Substitutions in a nanobody designed against a Bifidobacterium aminopeptidase

The target is an aminopeptidase from Bifidobacterium, possibly a single domain of it: MTTEANDQPEPVIWFEGTLIRDPQPHGGQDDWLLETLADADGPKITIHASGEDHSANIRDNAHRGSRLMVKGTAGDEGSGIDIEATSLAFDPSHDEPDGEQ

The starting binder is a nanobody, numbered sequentially along its chain: EVQLVESGGGLVQAGGSLRLSCAASGFTVPIEYMDWYRQAPGKQRVVVASIKNDGSAYYSNSVKGRFTISRDNAKNTVYLQMNSLKPEDTAVYYCAARTKVGLFLYNEYWGQGTQVTVSS

Predicted structure:
């Protein structure tokens, strides 16, 4: 048993960027929007992440200024979402110490 | 022919350490990122750590502070040093390589996986 059920043969989306504000709730519980930039002068990339595991990771690690890497798929046309996240990781060398809220 | 070969998995007691290796061969273009994923029984395969060819490293929350990813570009080999292992770390660990195709787009190549079992 090896791999992804439906990801052949397409290339995958991987995005690396910096949160430009704190994660925003989206619709229901465990749904988040992450607004990011890859470069200071580049376009804003909006990432949707849902589910308990993503929500816990975001609550524990994600703040304005956090650097992240996300694997995902393209968002639906017209949704306002550029990437639907399937995996999230944060760069600890770019985080401020976990602070008080 | 592209190949990724993992090694270093096994059985270890909680609190112990393991070092995984993954050697990539057959690539004709640069490997921009190498990644470690894991898949526990009944769960989705998720990224654990990623490292770019410039040494920038990224970690999931569940492993930061305990695992260290590193990379030897001359050997196209990625390593995962896993310390302070917990039973929750039990999974098949997969090595992946990403080569850039376009903006935010990559081809992904996968190894067969190596089992890590952490006993209490």

All structures and outcomes here are computed, so statements about binding describe the quality of a predicted interface and rest on no experiment.

Trial 1. The starting nanobody, as the working design, receives D35W, Y59T and L105I. Asp35 in CDR1 has no consistent target contact, Tyr59 in CDR2 grazes target Ala89 and Phe90, and Leu105 in CDR3 brushes target Val12 and Ile13. The variant is predicted to bind worse and is dropped. It cannot be placed reliably on the target, and the loss cannot be assigned to any one substitution.

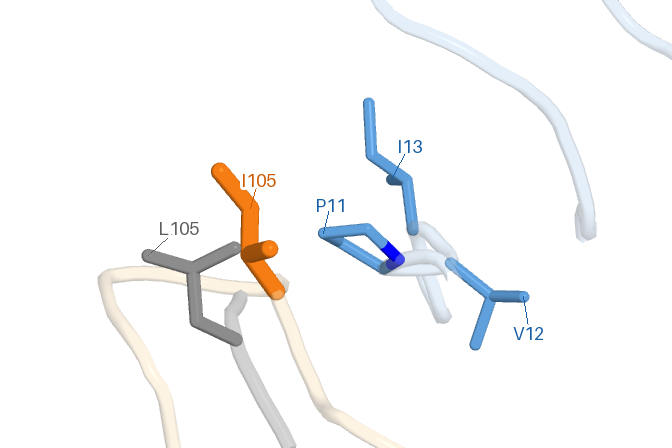
L105I beside target Pro11, Val12 and Ile13, with the old side chain gray, the new one orange and target residues blue. Here and below, any dashes link polar atoms that lie close in one sampled model; the discussion ignores those that don't recur across predictions.

Trial 2. Y58M replaces a CDR2 tyrosine that lies against target Glu16, Arg67, Leu68, Met69 and Asp91 and hydrogen-bonds to Glu16 and Arg67. Predicted affinity is about the same, and Tyr58 stays. Methionine covers the same residues without the hydrogen bonds, which suggests that filling this surface matters more than bonding through the hydroxyl.

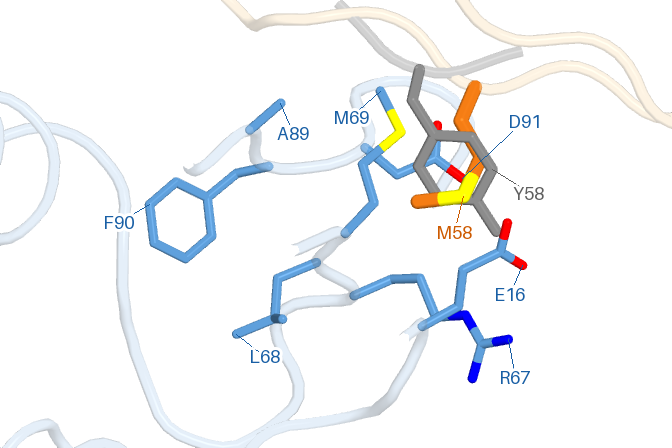
Y58M among target residues including Glu16, Arg67, Met69 and Asp91.

Trial 3. Y59V, Y106L and N107A come together. In CDR3, Tyr106 makes a main-chain hydrogen bond with target Val12 and rests against target Trp14. Asn107 only skims target Pro11, as Tyr59 does target Ala89 and Phe90. The result is a predicted loss, and none is kept. No dependable binding geometry emerges. Losing the aromatic ring beside Trp14 may contribute, but the other substitutions could equally be responsible.

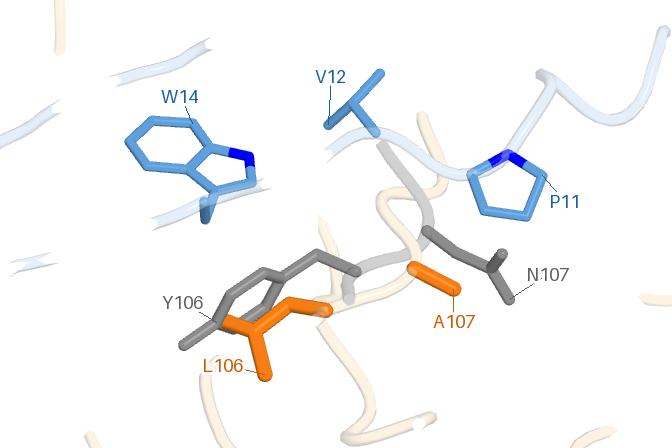
Y106L and N107A with target Pro11, Val12 and Trp14.

Trial 4. E108Y changes a CDR3 glutamate that touches target Val12, hydrogen-bonds to target Trp14 and forms a salt bridge with target Lys71. Predicted affinity falls, so Glu108 remains. The modelled complex is too uncertain to show new contacts. A carboxylate can both accept a hydrogen bond from tryptophan and balance the charge of lysine, a combination that the larger, neutral tyrosine probably cannot replace.

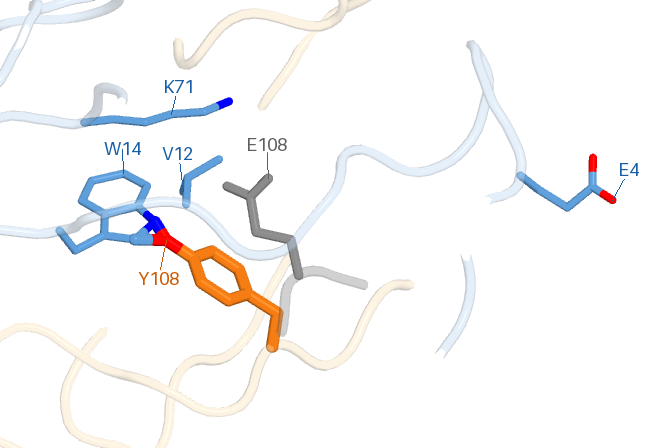
E108Y with target Glu4, Val12, Trp14 and Lys71.

Trial 5. A57T alters a CDR2 alanine in marginal contact with target Asp91. The variant is level with the working design by the score and is not adopted. Thr57 hydrogen-bonds through its backbone to target His94 and also bonds to the backbone of target Asp95. Meanwhile, binder Tyr58 loses its bond to target Arg67, so gains in one place may be offset in another.

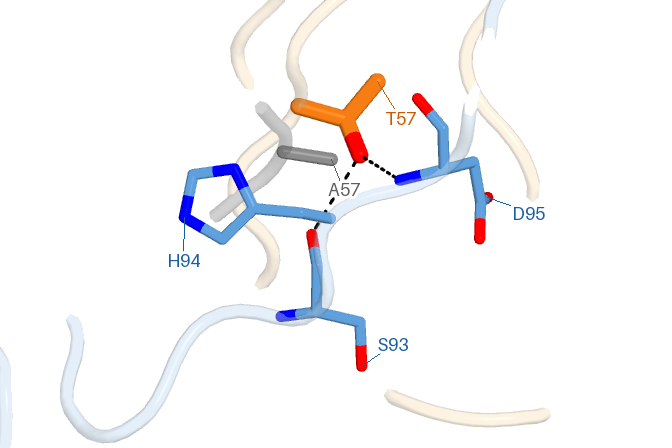
A57T near target Ser93, His94 and Asp95.

Trial 6. Y106F removes the hydroxyl from the binder residue that pairs with the backbone of target Val12 and leans on target Trp14. Predicted binding is essentially unchanged, and the working design keeps tyrosine. Phe106 preserves both interactions, implying that the ring and main chain do the work here.

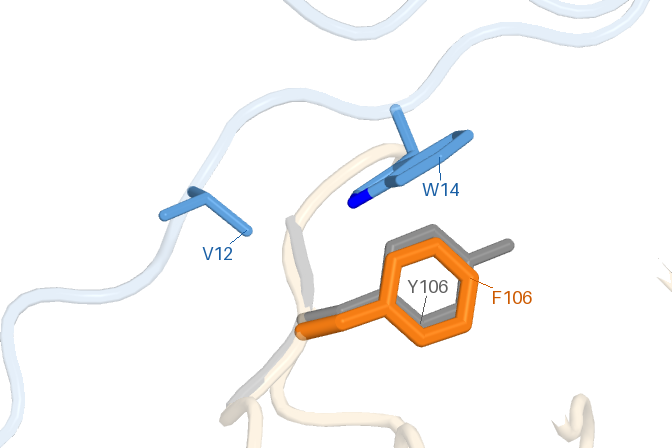
Y106F next to target Val12 and Trp14.

Trial 7. E108V puts a small hydrophobic side chain in place of the glutamate that engages target Val12, Trp14 and Lys71. The variant is inferior by the score and is discarded. Its position on the target is unresolved. Since both a large and a small neutral replacement fare worse, the missing carboxylate is a likelier cause than size.

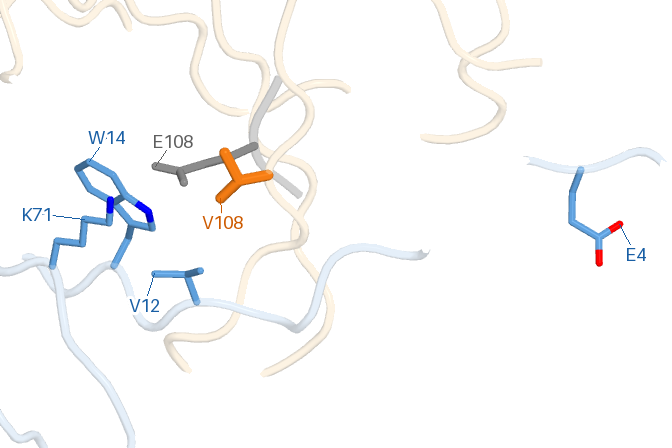
E108V with target Glu4, Val12, Trp14 and Lys71.

Trial 8. A57K introduces a long, positive side chain where alanine just reaches target Asp91. There is no clear predicted gain or loss, and Ala57 stays. Lys57 makes only glancing contact with target His94 and Asp95. Although this stretch of the target is acidic, no salt bridge appears, perhaps because the flexible lysine remains mostly in solvent.

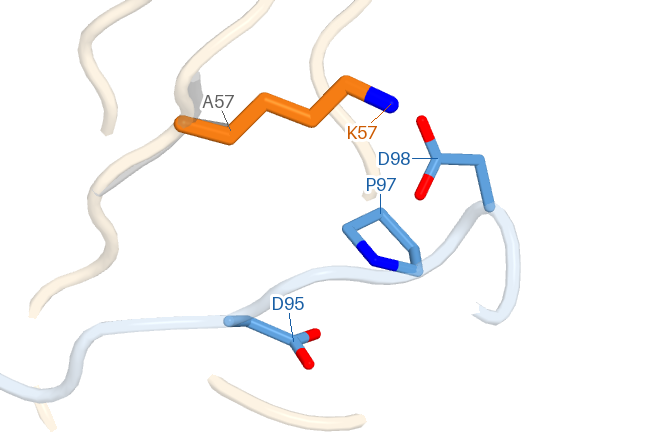
A57K near target Asp95, Pro97 and Asp98, with the old binder superimposed on the new pose.

Trial 9. S50D, Y59F and L105D are combined. Ser50 in CDR2 sits against target Met69, while Tyr59 lightly touches target Ala89 and Phe90, and Leu105 lightly touches target Val12 and Ile13. Predicted affinity is lower, and the working design stands. The variant has no well-defined placement. Putting aspartates beside nonpolar target residues plausibly carries a desolvation cost, though the separate effects are unknown.

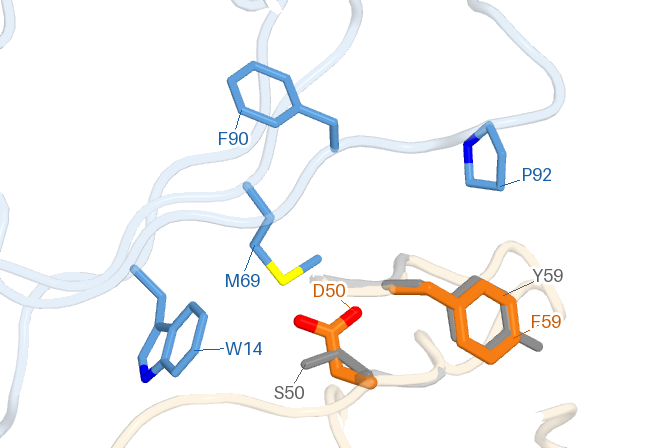
S50D and Y59F, overlaid on the earlier design's pose, with target Trp14, Met69, Phe90 and Pro92.

Trial 10. F104L changes a CDR3 residue whose backbone bonds to that of target Trp14 and whose ring meets target Phe15 and Ile45. The variant is predicted to bind about equally well, and Phe104 is retained. Leucine keeps these contacts and also reaches target Ile83. The site appears to accept either an aromatic or an aliphatic hydrophobic group.

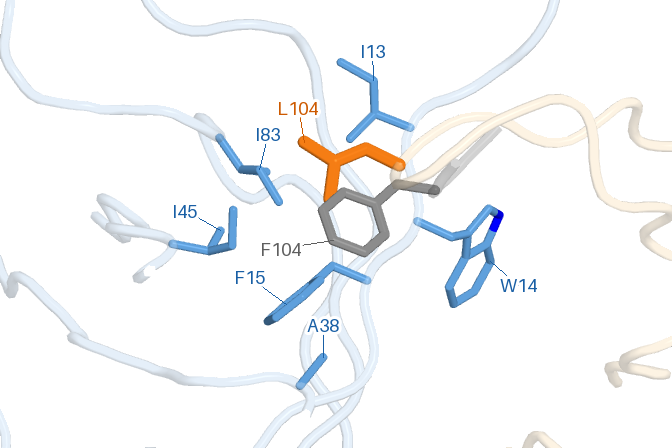
F104L among target residues including Trp14, Phe15, Ile45 and Ile83.

Trial 11. N107L replaces the CDR3 asparagine that scarcely meets target Pro11. Predicted affinity rises, and the variant becomes the working design. Leu107 settles against target Pro9 and Pro11. Proline rings offer nonpolar surface and no hydrogen-bond donor, so leucine probably suits this loop better than a polar amide does.

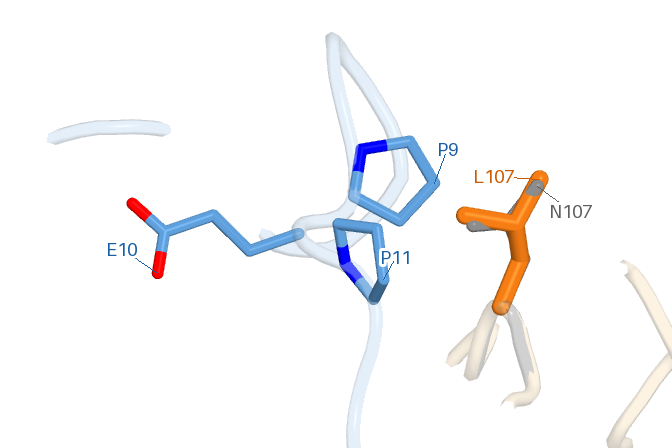
N107L beside target Pro9, Glu10 and Pro11.

Trial 12. V29T, L103E and Y106F are added to the Leu107 design. Neither Val29 in CDR1 nor Leu103 in CDR3 has a persistent target contact, whereas Tyr106 engages target Val12 and Trp14. The combination gives a predicted gain, and all three are carried forward. Thr29 and Glu103 still lack stable partners, Phe106 keeps the tyrosine's contacts, and binder Asp35 now touches target Trp14. These contacts do not readily explain the gain. Y106F alone was neutral in trial 6, and no single substitution can be credited.

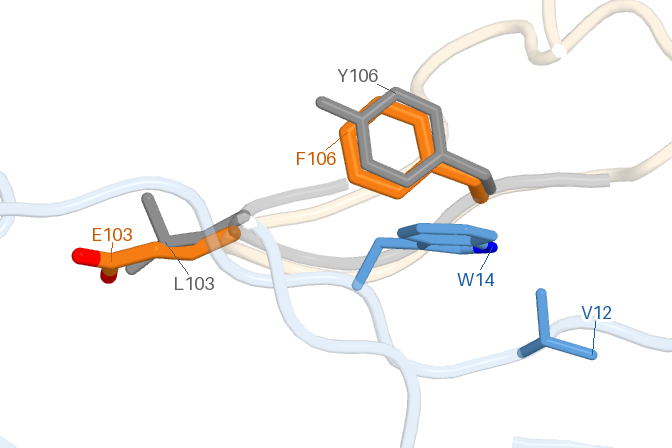
Y106F and L103E with target Val12 and Trp14.

Trial 13. S56G removes the side chain of a CDR2 serine that makes no lasting contact with the target. The variant is predicted to bind worse, so Ser56 stays. Gly56 has no regular partner either, but contacts change elsewhere. Binder Lys52 loses its salt bridge to target Glu16, Tyr58 leaves target Ala89, and Tyr37 loses its hydrogen bond to target Lys71. New contacts, including a salt bridge from binder Lys43 to target Asp53, apparently do not compensate. Glycine may loosen the loop that positions Lys52 and Tyr58.

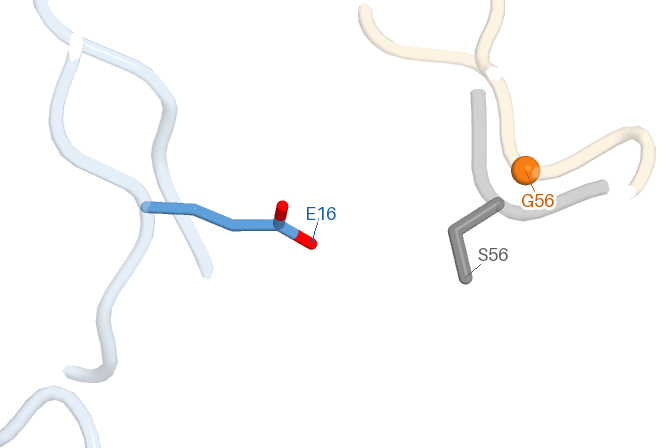
S56G with target Glu16.

Trial 14. E108Y is applied to the current working design, in which Glu108 still contacts target Val12, Trp14 and Lys71. Predicted affinity falls sharply, and the substitution is rejected. As in trial 4, no trustworthy arrangement of the complex results. The improvements made elsewhere do not seem to relieve the dependence on this glutamate.

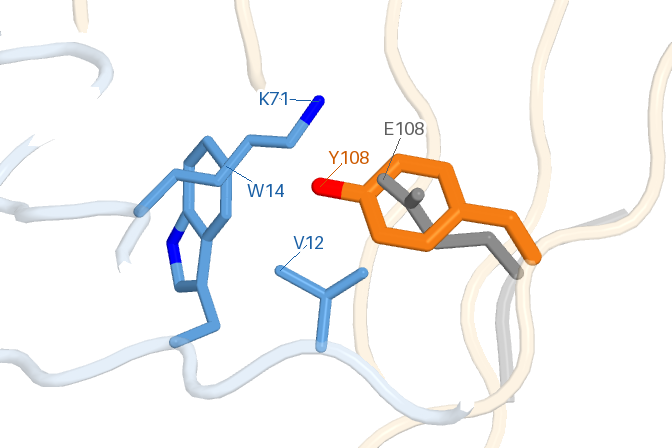
E108Y with target Val12, Trp14 and Lys71.

Trial 15. Y33N shortens a CDR1 residue that hydrogen-bonds to target Glu16 and lies against both it and target Met69. The variant is superior by the score and becomes the working design. Asn33 keeps only a faint contact with Met69, and binder Asp35 and Asn61 lose contacts with target Trp14 and Asp60, respectively. However, binder Lys52 now rests on target Met69, Tyr37 rests on target Lys71, and the Val47 backbone bonds to target Ser87. Removing the bulky ring may let the surrounding surface fit more closely.

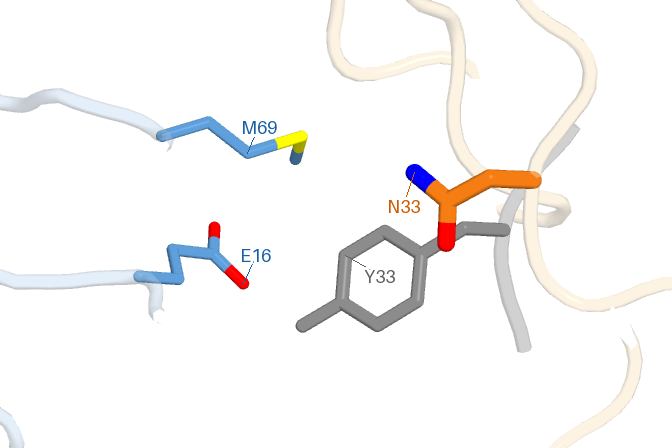
Y33N beside target Glu16 and Met69.

Trial 16. Y59I replaces a tyrosine that, in this working design, shares a backbone hydrogen bond with target Phe90 and lies against target Pro92. The predicted loss is large, and Tyr59 is kept. Ile59 has no sustained target contact, the binder shifts, and its Val47 parts from target Trp14 and Ser87. Tyrosine probably helps hold this segment where its backbone can pair with the target. The losses in trials 1, 3 and 9 are consistent with that idea, although each involved other substitutions.

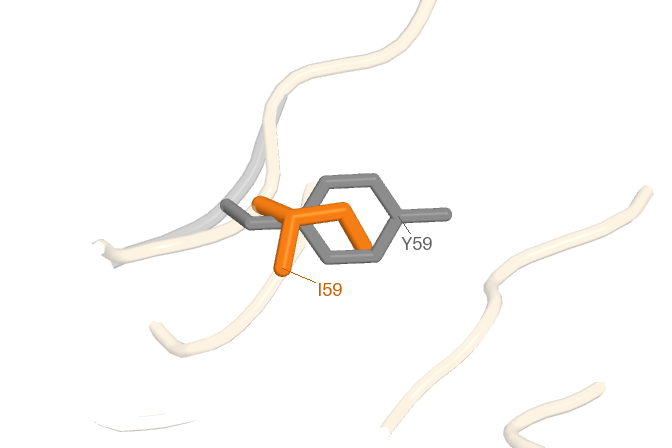
Y59I with the old binder superimposed on the new pose and no target residue near enough to draw.

The best design overall comes from trial 15 and carries V29T, Y33N, L103E, Y106F and N107L. It is predicted to bind far better than the starting nanobody, although confidence in its modelled interface is moderate.

Its sequence is: EVQLVESGGGLVQAGGSLRLSCAASGFTTPIENMDWYRQAPGKQRVVVASIKNDGSAYYSNSVKGRFTISRDNAKNTVYLQMNSLKPEDTAVYYCAARTKVGEFLFLEYWGQGTQVTVSS

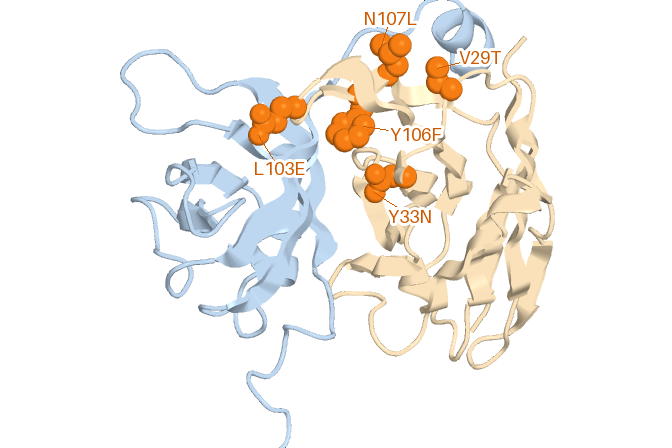
The final complex, with the target pale blue, the binder pale orange and side chains that differ from the start as orange spheres.

The predictions favor a binder whose CDR3 runs along the target strand containing Val12 and Trp14, making backbone hydrogen bonds from positions 104 and 106. Position 104 accepts a hydrophobic phenylalanine or leucine, and 106 accepts an aromatic ring with or without a hydroxyl. Leucine is favored at 107, against target Pro9 and Pro11. Glutamate is strongly favored at 108, where it links target Trp14 and Lys71.

In CDR2, the predictions favor a large side chain at 58, either tyrosine or methionine, across target Glu16 and Arg67 to Met69, and tyrosine at 59 beside target Phe90 and Pro92. Asparagine is preferred to tyrosine at CDR1 position 33, with binder Lys52 covering target Glu16 and Met69. Framework residues such as Tyr37, Val47 and Asn61 extend the modelled interface but were not varied.

The changes to avoid, by these predictions, are neutral replacements for Glu108, isoleucine at 59 and glycine at 56. Aspartate at 50 or 105 is suspect on weaker evidence, and threonine or lysine at 57 brings no predicted benefit.